The target was elongation factor 1-beta from Archaea, a protein of the translation machinery. Its binding site spanned two helices and the neighbouring strand and loops, mixing charged side chains with hydrophobic ones.

Target sequence: MGEVLVTYKIMPEGVETDLDGLLSKIKEKINVERIEKEPIAFGLVALKVSVRVEDAGRATEEIEKFLSELTEVGSVEVVEMTRLL

The starting binder was an antibody Fv: VH: DVQLQESGPSLVKPSQTLSLTCSVTGDSVTNGFWSWIRKFPGNRLEYMGYVHYSGSTNYNPSLKSRISITRDTSKNQYYLDLNSVTTEDTATYYCANGDDNYWGQGTLVTVSA VL: DIVLTQSPATLSVTPGNSVSLSCRASQSVIFLLHWYQQKSHESPRLLIKYADTRVSGIPSRFRGRGRGTRFRLSINSVETEDFGMYFCQQFNSNDITFGGGTKLEIK

Co-folded model of the target and the binder:
Amino acid sequence: MGEVLVTYKIMPEGVETDLDGLLSKIKEKINVERIEKEPIAFGLVALKVSVRVEDAGRATEEIEKFLSELTEVGSVEVVEMTRLL
Amino acid sequence: DVQLQESGPSLVKPSQTLSLTCSVTGDSVTNGFWSWIRKFPGNRLEYMGYVHYSGSTNYNPSLKSRISITRDTSKNQYYLDLNSVTTEDTATYYCANGDDNYWGQGTLVTVSA
Amino acid sequence: DIVLTQSPATLSVTPGNSVSLSCRASQSVIFLLHWYQQKSHESPRLLIKYADTRVSGIPSRFRGRGRGTRFRLSINSVETEDFGMYFCQQFNSNDITFGGGTKLEIK
Repeated sequence: MGEVLVTYKIMPEGVETDLDGLLSKIKEKINVERIEKEPIAFGLVALKVSVRVEDAGRATEEIEKFLSELTEVGSVEVVEMTRLL
Repeated sequence: DVQLQESGPSLVKPSQTLSLTCSVTGDSVTNGFWSWIRKFPGNRLEYMGYVHYSGSTNYNPSLKSRISITRDTSKNQYYLDLNSVTTEDTATYYCANGDDNYWGQGTLVTVSA
Repeated sequence: DIVLTQSPATLSVTPGNSVSLSCRASQSVIFLLHWYQQKSHESPRLLIKYADTRVSGIPSRFRGRGRGTRFRLSINSVETEDFGMYFCQQFNSNDITFGGGTKLEIK
């Protein structure tokens, strides 16, 4: 129907992970609508990226799987979904 | 090694329900997405739908009123039911896992009076 | 739904030459696009997942690229076993769709 904005919270593998490098790798595959760096604790910073998909469903899970398979990534979760238009 | 095999009738009469089984070995139908795809005469592929490991389903909108995809986890099988078939449903039917890495051999189903 | 338009419909090539097959989406599919090969009397075989990632066991002469609405499958130095149909598939929408296919045939 309409597009959905999905926000992924990406936990890096560790505090030494190059977040800017990780973001660049993600941007090579995905046109990212919104980017936030969220401090968590003990020097760990999460990367929140928002992506447009046509429907929440398989696309959402496949993007999550792609992100979770990056070597720089410890975990990924969907934290927000917002219908557009 | 993951293997998928379609089984069911090769001939179905118009207005009847087409029922197919996909038997899976080497992986569990409780993991991933489990799909049905068909190929029409003329080499056109149509994605019919899938059942997700959570039990939820997703169907092609053009088929939504007459398609059902279900599974039996104890037999490690999943099923296609397509109601009210016409000759336009004549196709080769494939089952495939949700990563689309593994496909069955396909089964030709002819809808004819 | 998202329409995938593959071109050319038929591509004749002498083995040893290289080819490029096109898949264009009516709206963005991000990178959520797969490429399949189907030879006569066989089931489809996944070649490239996520636009550019070769599936294990697929020869390096196959290369996928693109994102958004424009995708290509390249086959460098076509071999005789490469002849058959090639399909793109998108899954950005819940109405998952295939392209119409490109037939790769011997010249």

Residues are numbered sequentially along each chain, not by an antibody convention. All structures and binding changes were computed from modelled interfaces, not measured. Each design was built on, and compared with, the best one so far, called the baseline.

For light-chain D52R, predicted binding was much lower. Asp52, in CDR-L2, had formed a salt bridge with the target's Lys29, and the variant could not be placed with confidence. Arginine probably turned that attraction into repulsion.

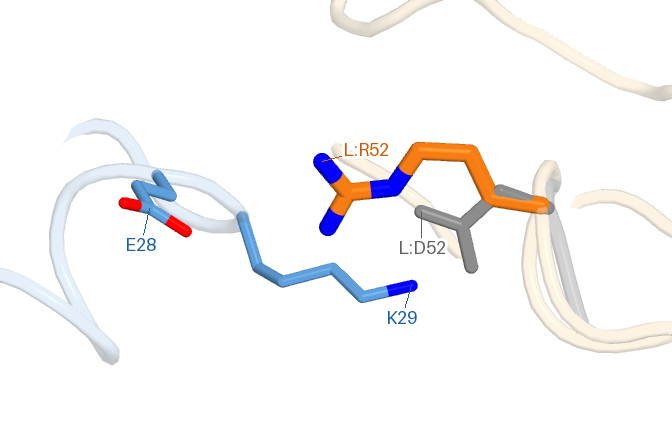
Light-chain D52R overlaid on the baseline pose near target Glu28 and Lys29, with the old side chain gray, the new one orange and target residues blue. The close-ups each come from a single predicted structure, whose polar contacts are dashed; the text counts only contacts that most of the models share.

The heavy-chain G98F and light-chain L32I variant was predicted to lose much affinity. Gly98, in CDR-H3, had hydrogen-bonded through its backbone to target Arg58, while Leu32, in CDR-L1, lay against target Ala59 and Ile63. No reliable pose emerged, and either the added ring or the altered branching could have spoiled the fit.

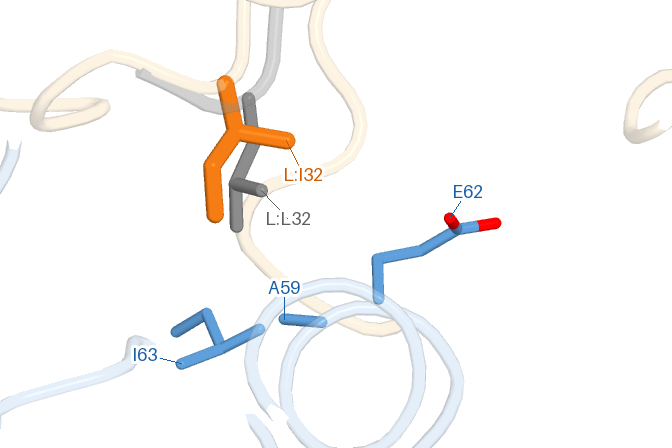
Light-chain L32I overlaid on the baseline pose beside target Ala59, Glu62 and Ile63.

Heavy-chain Y53F with light-chain F31Y was flagged for a possible affinity loss. Tyr53, in CDR-H2, had only grazed target Glu61, whereas Phe31, in CDR-L1, nestled among target Lys29, Ile30, Ile63 and Phe66. A hydroxyl may have suited that greasy patch poorly, though the pose was uncertain and the mutations were not separated.

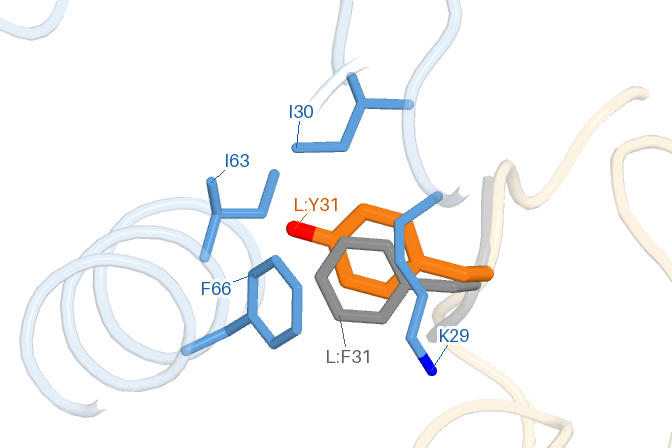
Light-chain F31Y overlaid on the baseline pose among target Lys29, Ile30, Ile63 and Phe66.

For heavy-chain D99S, predicted binding was higher. Asp99, in CDR-H3, had paired with target Lys65 but also sat near the negative Glu62. Serine gave up the salt bridge and hydrogen-bonded to Glu62, plausibly relieving repulsion. Light-chain Gln89 also gained a hydrogen bond to target Arg58, while heavy-chain Tyr50 lost its packing there. This design became the baseline.

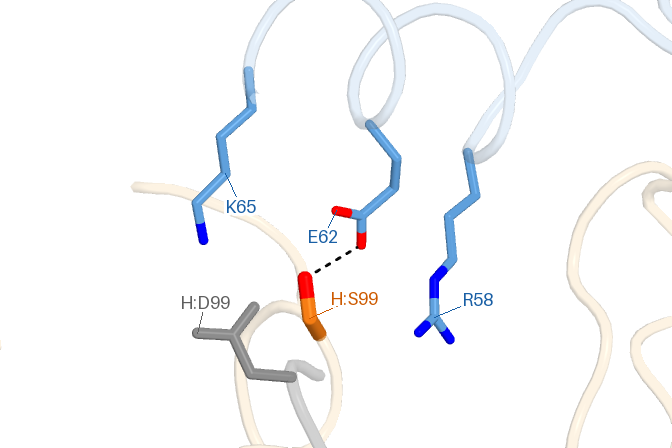
Heavy-chain D99S with target Arg58, Glu62 and Lys65.

The light-chain N92T variant was expected to bind far more weakly. Asn92, in CDR-L3, had hydrogen-bonded to the backbone of target Glu54 and made a backbone-to-backbone bond with Asp55. Threonine, shorter and branched near the main chain, may have been unable to reproduce this arrangement, and its pose was unreliable.

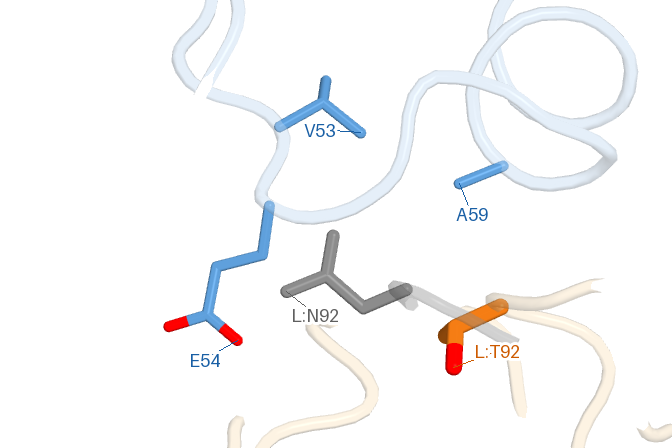
Light-chain N92T with target Val53, Glu54 and Ala59.

Light-chain Y50T with I96H was flagged for a possible affinity gain. In CDR-L2, threonine kept the backbone hydrogen bond to target Lys29 but shed the tyrosine's contacts with Glu62 and Phe66. In CDR-L3, histidine rested against target Arg58 as isoleucine had. Light-chain Gln89 lost its bond to Arg58, and light-chain Lys49 came near the like-charged target Lys65. These contacts did not explain the gain, but both mutations entered the baseline.

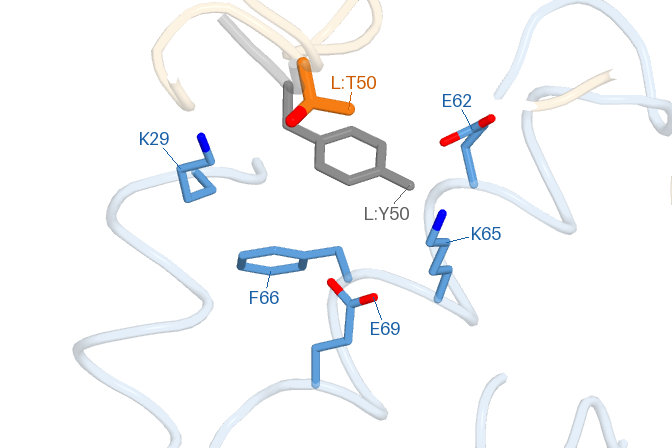
Light-chain Y50T with target Lys29, Glu62, Lys65 and Phe66.

For heavy-chain Y53W with light-chain F91L, modelled binding was lower. Trp53 remained at the fringe of target Glu61, and Leu91, in CDR-L3, still touched target Arg58. An aromatic face may have suited arginine's flat, charged end better than leucine did, but the contacts singled out neither mutation.

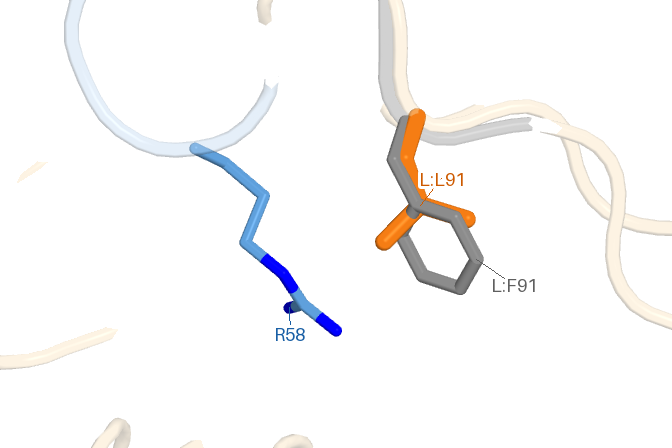
Light-chain F91L beside target Arg58.

The light-chain N92L variant was predicted to lose much affinity. Asn92 had packed against target Glu54 and bonded to the backbone there and at Asp55, while the variant had no dependable pose. Leucine is similar in size but cannot hydrogen-bond through its side chain, suggesting that the polar amide mattered.

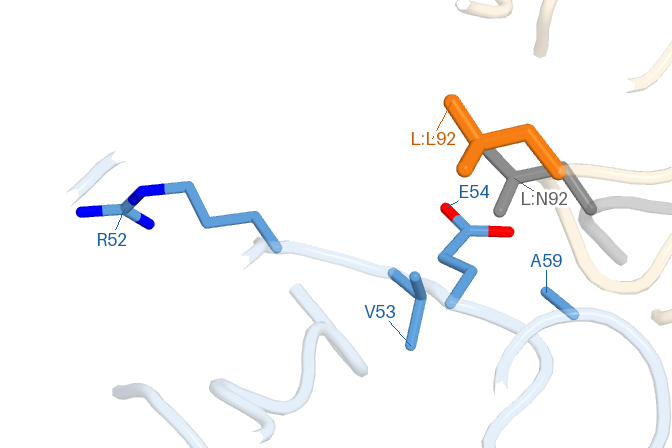
Light-chain N92L with target Arg52, Val53, Glu54 and Ala59.

Heavy-chain F33W with S99D was flagged for a possible affinity gain. In CDR-H1, Phe33 had been touching target Glu61, and the broader tryptophan covered Arg58 as well. Ser99, by then only brushing Arg58, reverted to aspartate and again sat near the like-charged Glu62. Since serine had earlier been favored there, tryptophan was the likelier source of the gain, although it was not tested alone. Both were carried into the baseline.

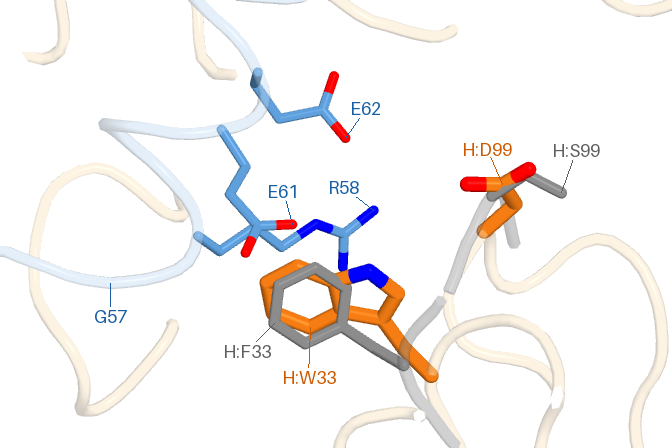
Heavy-chain F33W and S99D with target Gly57, Arg58, Glu61 and Glu62.

For light-chain I30F with F31R, predicted binding was far lower. Light-chain Ile30 had touched the target's own Ile30, and Phe31 had covered the adjoining hydrophobic patch. No trustworthy pose was found. Arginine would bring positive charge onto that patch beside target Lys29, though the bulkier Phe30 could also have interfered.

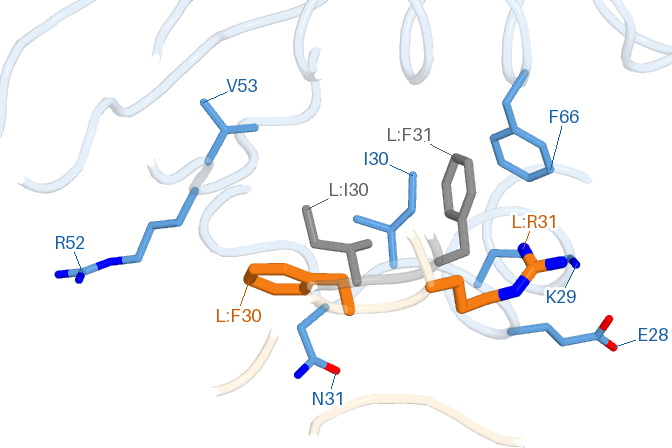
Light-chain I30F and F31R overlaid on the baseline pose near target Lys29, Ile30, Val53 and Phe66.

The heavy-chain D99E and light-chain L32F variant was expected to lose much affinity. Asp99 had been close to target Glu62, and Leu32 fitted against Ala59 and Glu62. Glutamate might have brought the negative charges closer, or phenylalanine might have crowded the helix, but the pose was too uncertain to tell.

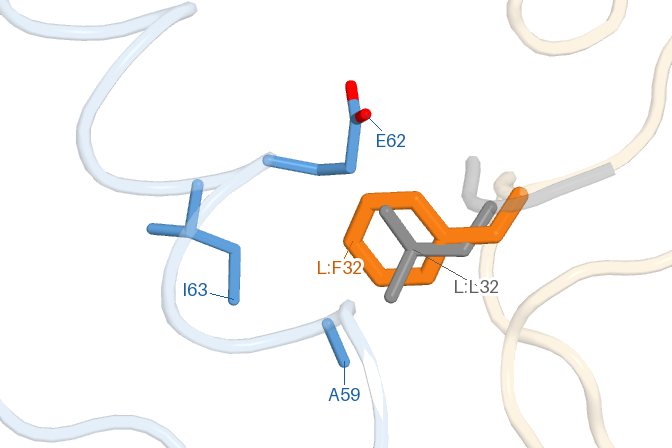
Light-chain L32F with target Ala59, Glu62 and Ile63.

Heavy-chain Y50S with light-chain H96Y was flagged for a large predicted loss. Ser50, in CDR-H2, gave up the tyrosine's faint contact with target Gly57 and Arg58, while Tyr96 packed against Arg58 as histidine had. Heavy-chain His52 lost its hydrogen bond to target Glu61, and light-chain Phe91 its contact with Glu62. Light-chain contacts gained at target Val53 and Lys29 apparently did not compensate.

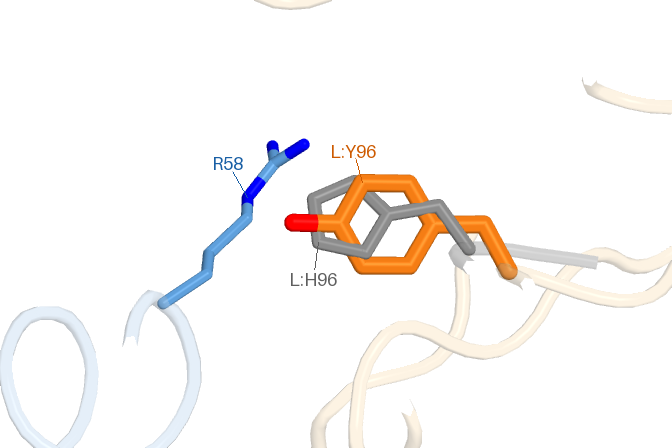
Light-chain H96Y beside target Arg58.

For heavy-chain G98Y with light-chain F91W, computed binding fell sharply. Gly98 had bonded to target Arg58, and Phe91 had lain against Arg58 and Glu62. The variant had no credible pose, perhaps because it added bulk around an already enclosed arginine.

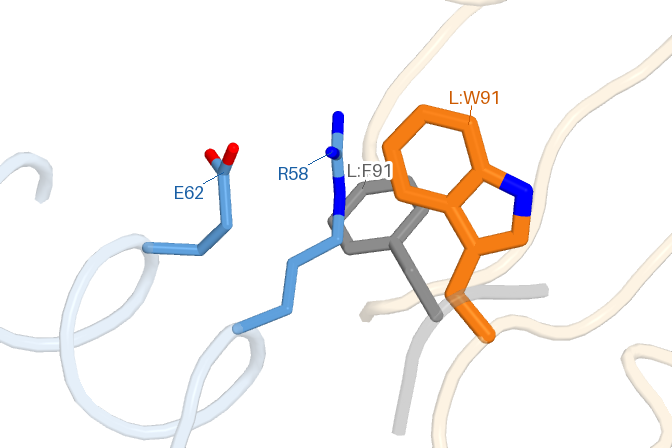
Light-chain F91W with target Arg58 and Glu62.

The heavy-chain D100S and light-chain N94S variant was predicted to bind much more weakly. In CDR-H3, Ser100 lost aspartate's salt bridge to target Arg58, and light-chain His34 also lost its hydrogen bond to that arginine. In CDR-L3, Ser94 merely brushed target Asp55, where asparagine had packed and made a backbone hydrogen bond. Light-chain Thr50 regained its bond to target Lys29, but either mutation could account for the decline.

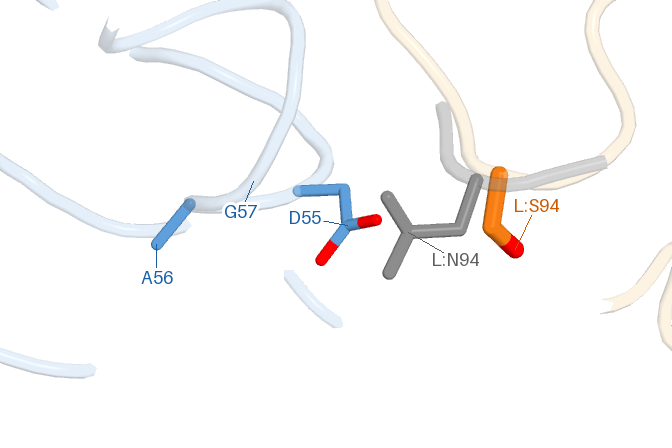
Light-chain N94S with target Asp55, Ala56 and Gly57.

Heavy-chain G98E was flagged for a large predicted loss. Despite its complementary charge, glutamate hardly contacted target Arg58, and glycine's backbone hydrogen bond disappeared. The salt bridge to Arg58 shifted from heavy-chain Asp100 to Asp99. Together with the aromatic replacements, this suggested that the loop needed glycine's small size or backbone freedom.

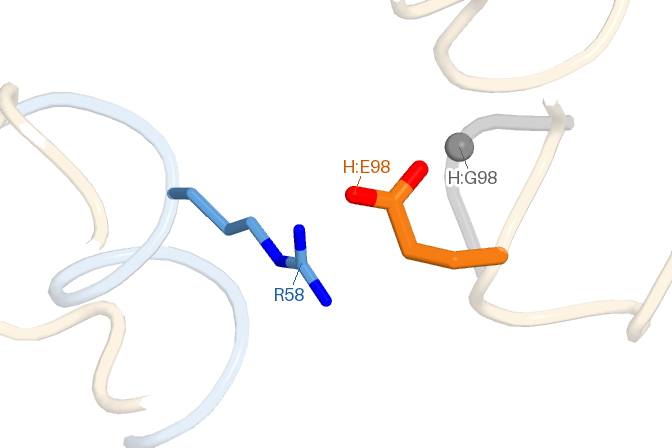
Heavy-chain G98E beside target Arg58, with the baseline binder overlaid on the new pose.

For heavy-chain W33I with light-chain L32V, predicted binding was much lower. Trp33 had spanned target Arg58 and Glu61, and Leu32 had reached Ala59 and Glu62. Both replacements were smaller and may have left gaps, although no reliable pose was available to show this.

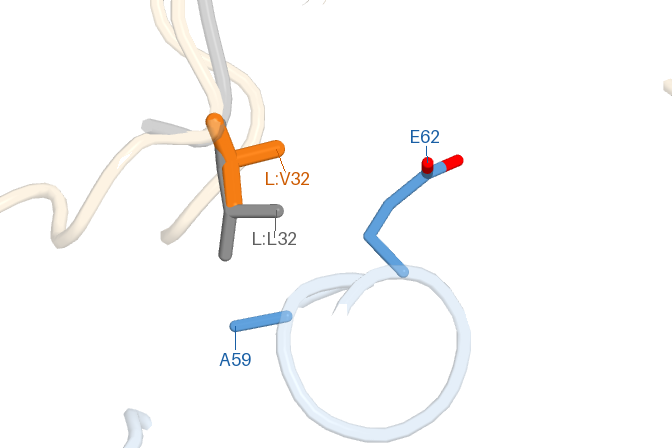
Light-chain L32V with target Ala59 and Glu62.

The light-chain H34Y and N92Q variant was expected to lose much affinity. Tyr34, in CDR-L1, kept histidine's hydrogen bond to target Arg58 and added one to Glu62. Gln92 kept an amide, but bonded to the backbone of target Arg52 in place of Glu54. Heavy-chain Tyr50 and Asp99 gained contacts, yet heavy-chain Asp100 lost its salt bridge to Arg58, light-chain Asn94 its bond to Asp55, and light-chain Phe91 its packing on Glu62. The longer side chains seemed to have disturbed more than they contributed.

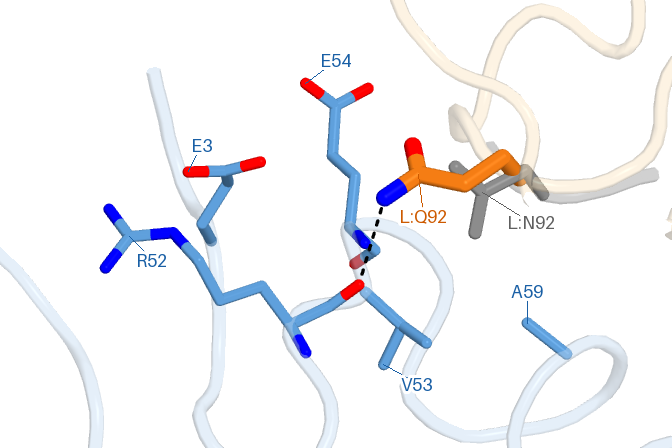
Light-chain N92Q with target Arg52, Val53, Glu54 and Ala59.

The best design overall carried heavy-chain F33W and light-chain Y50T and I96H, with heavy-chain position 99 back at its original aspartate. It was predicted to bind far better than the starting antibody, with a confidently modelled interface.

Its sequence was: VH: DVQLQESGPSLVKPSQTLSLTCSVTGDSVTNGWWSWIRKFPGNRLEYMGYVHYSGSTNYNPSLKSRISITRDTSKNQYYLDLNSVTTEDTATYYCANGDDNYWGQGTLVTVSA VL: DIVLTQSPATLSVTPGNSVSLSCRASQSVIFLLHWYQQKSHESPRLLIKTADTRVSGIPSRFRGRGRGTRFRLSINSVETEDFGMYFCQQFNSNDHTFGGGTKLEIK

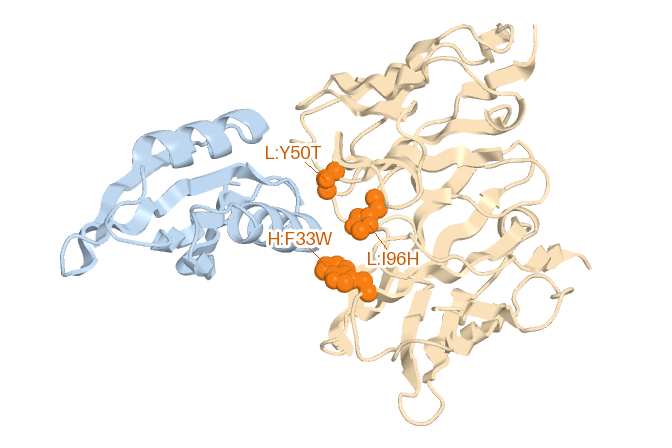
The final complex, with the target pale blue, the binder pale orange and side chains that differ from the start as orange spheres.

The predictions favored a binder that enclosed target Arg58. The heavy chain supplied a broad aromatic Trp33, the backbone of Gly98 and an acidic Asp100, while the light chain supplied His34, Phe91 and His96. Heavy-chain His52 hydrogen-bonded to the nearby target Glu61.

Elsewhere, the models favored light-chain Phe31 on the hydrophobic patch of target Ile30, Ile63 and Phe66, Leu32 against target Ala59, and acidic Asp52 opposite target Lys29. The target's Glu54–Asp55 loop was best served by light-chain Asn92 and Asn94. Light-chain position 50 did not need a large ring, and serine at heavy-chain 99 helped when tested alone, but was never tried alongside Trp33.

The clearest changes to avoid, each tested singly, were a positive charge facing target Lys29, glutamate in place of heavy-chain Gly98, and loss of the amide at light-chain 92. Less certainly, because the mutations came in pairs, the predictions also argued against polar groups at light-chain 31, reshaping light-chain Leu32 or Phe91, and removing the charge of heavy-chain Asp100.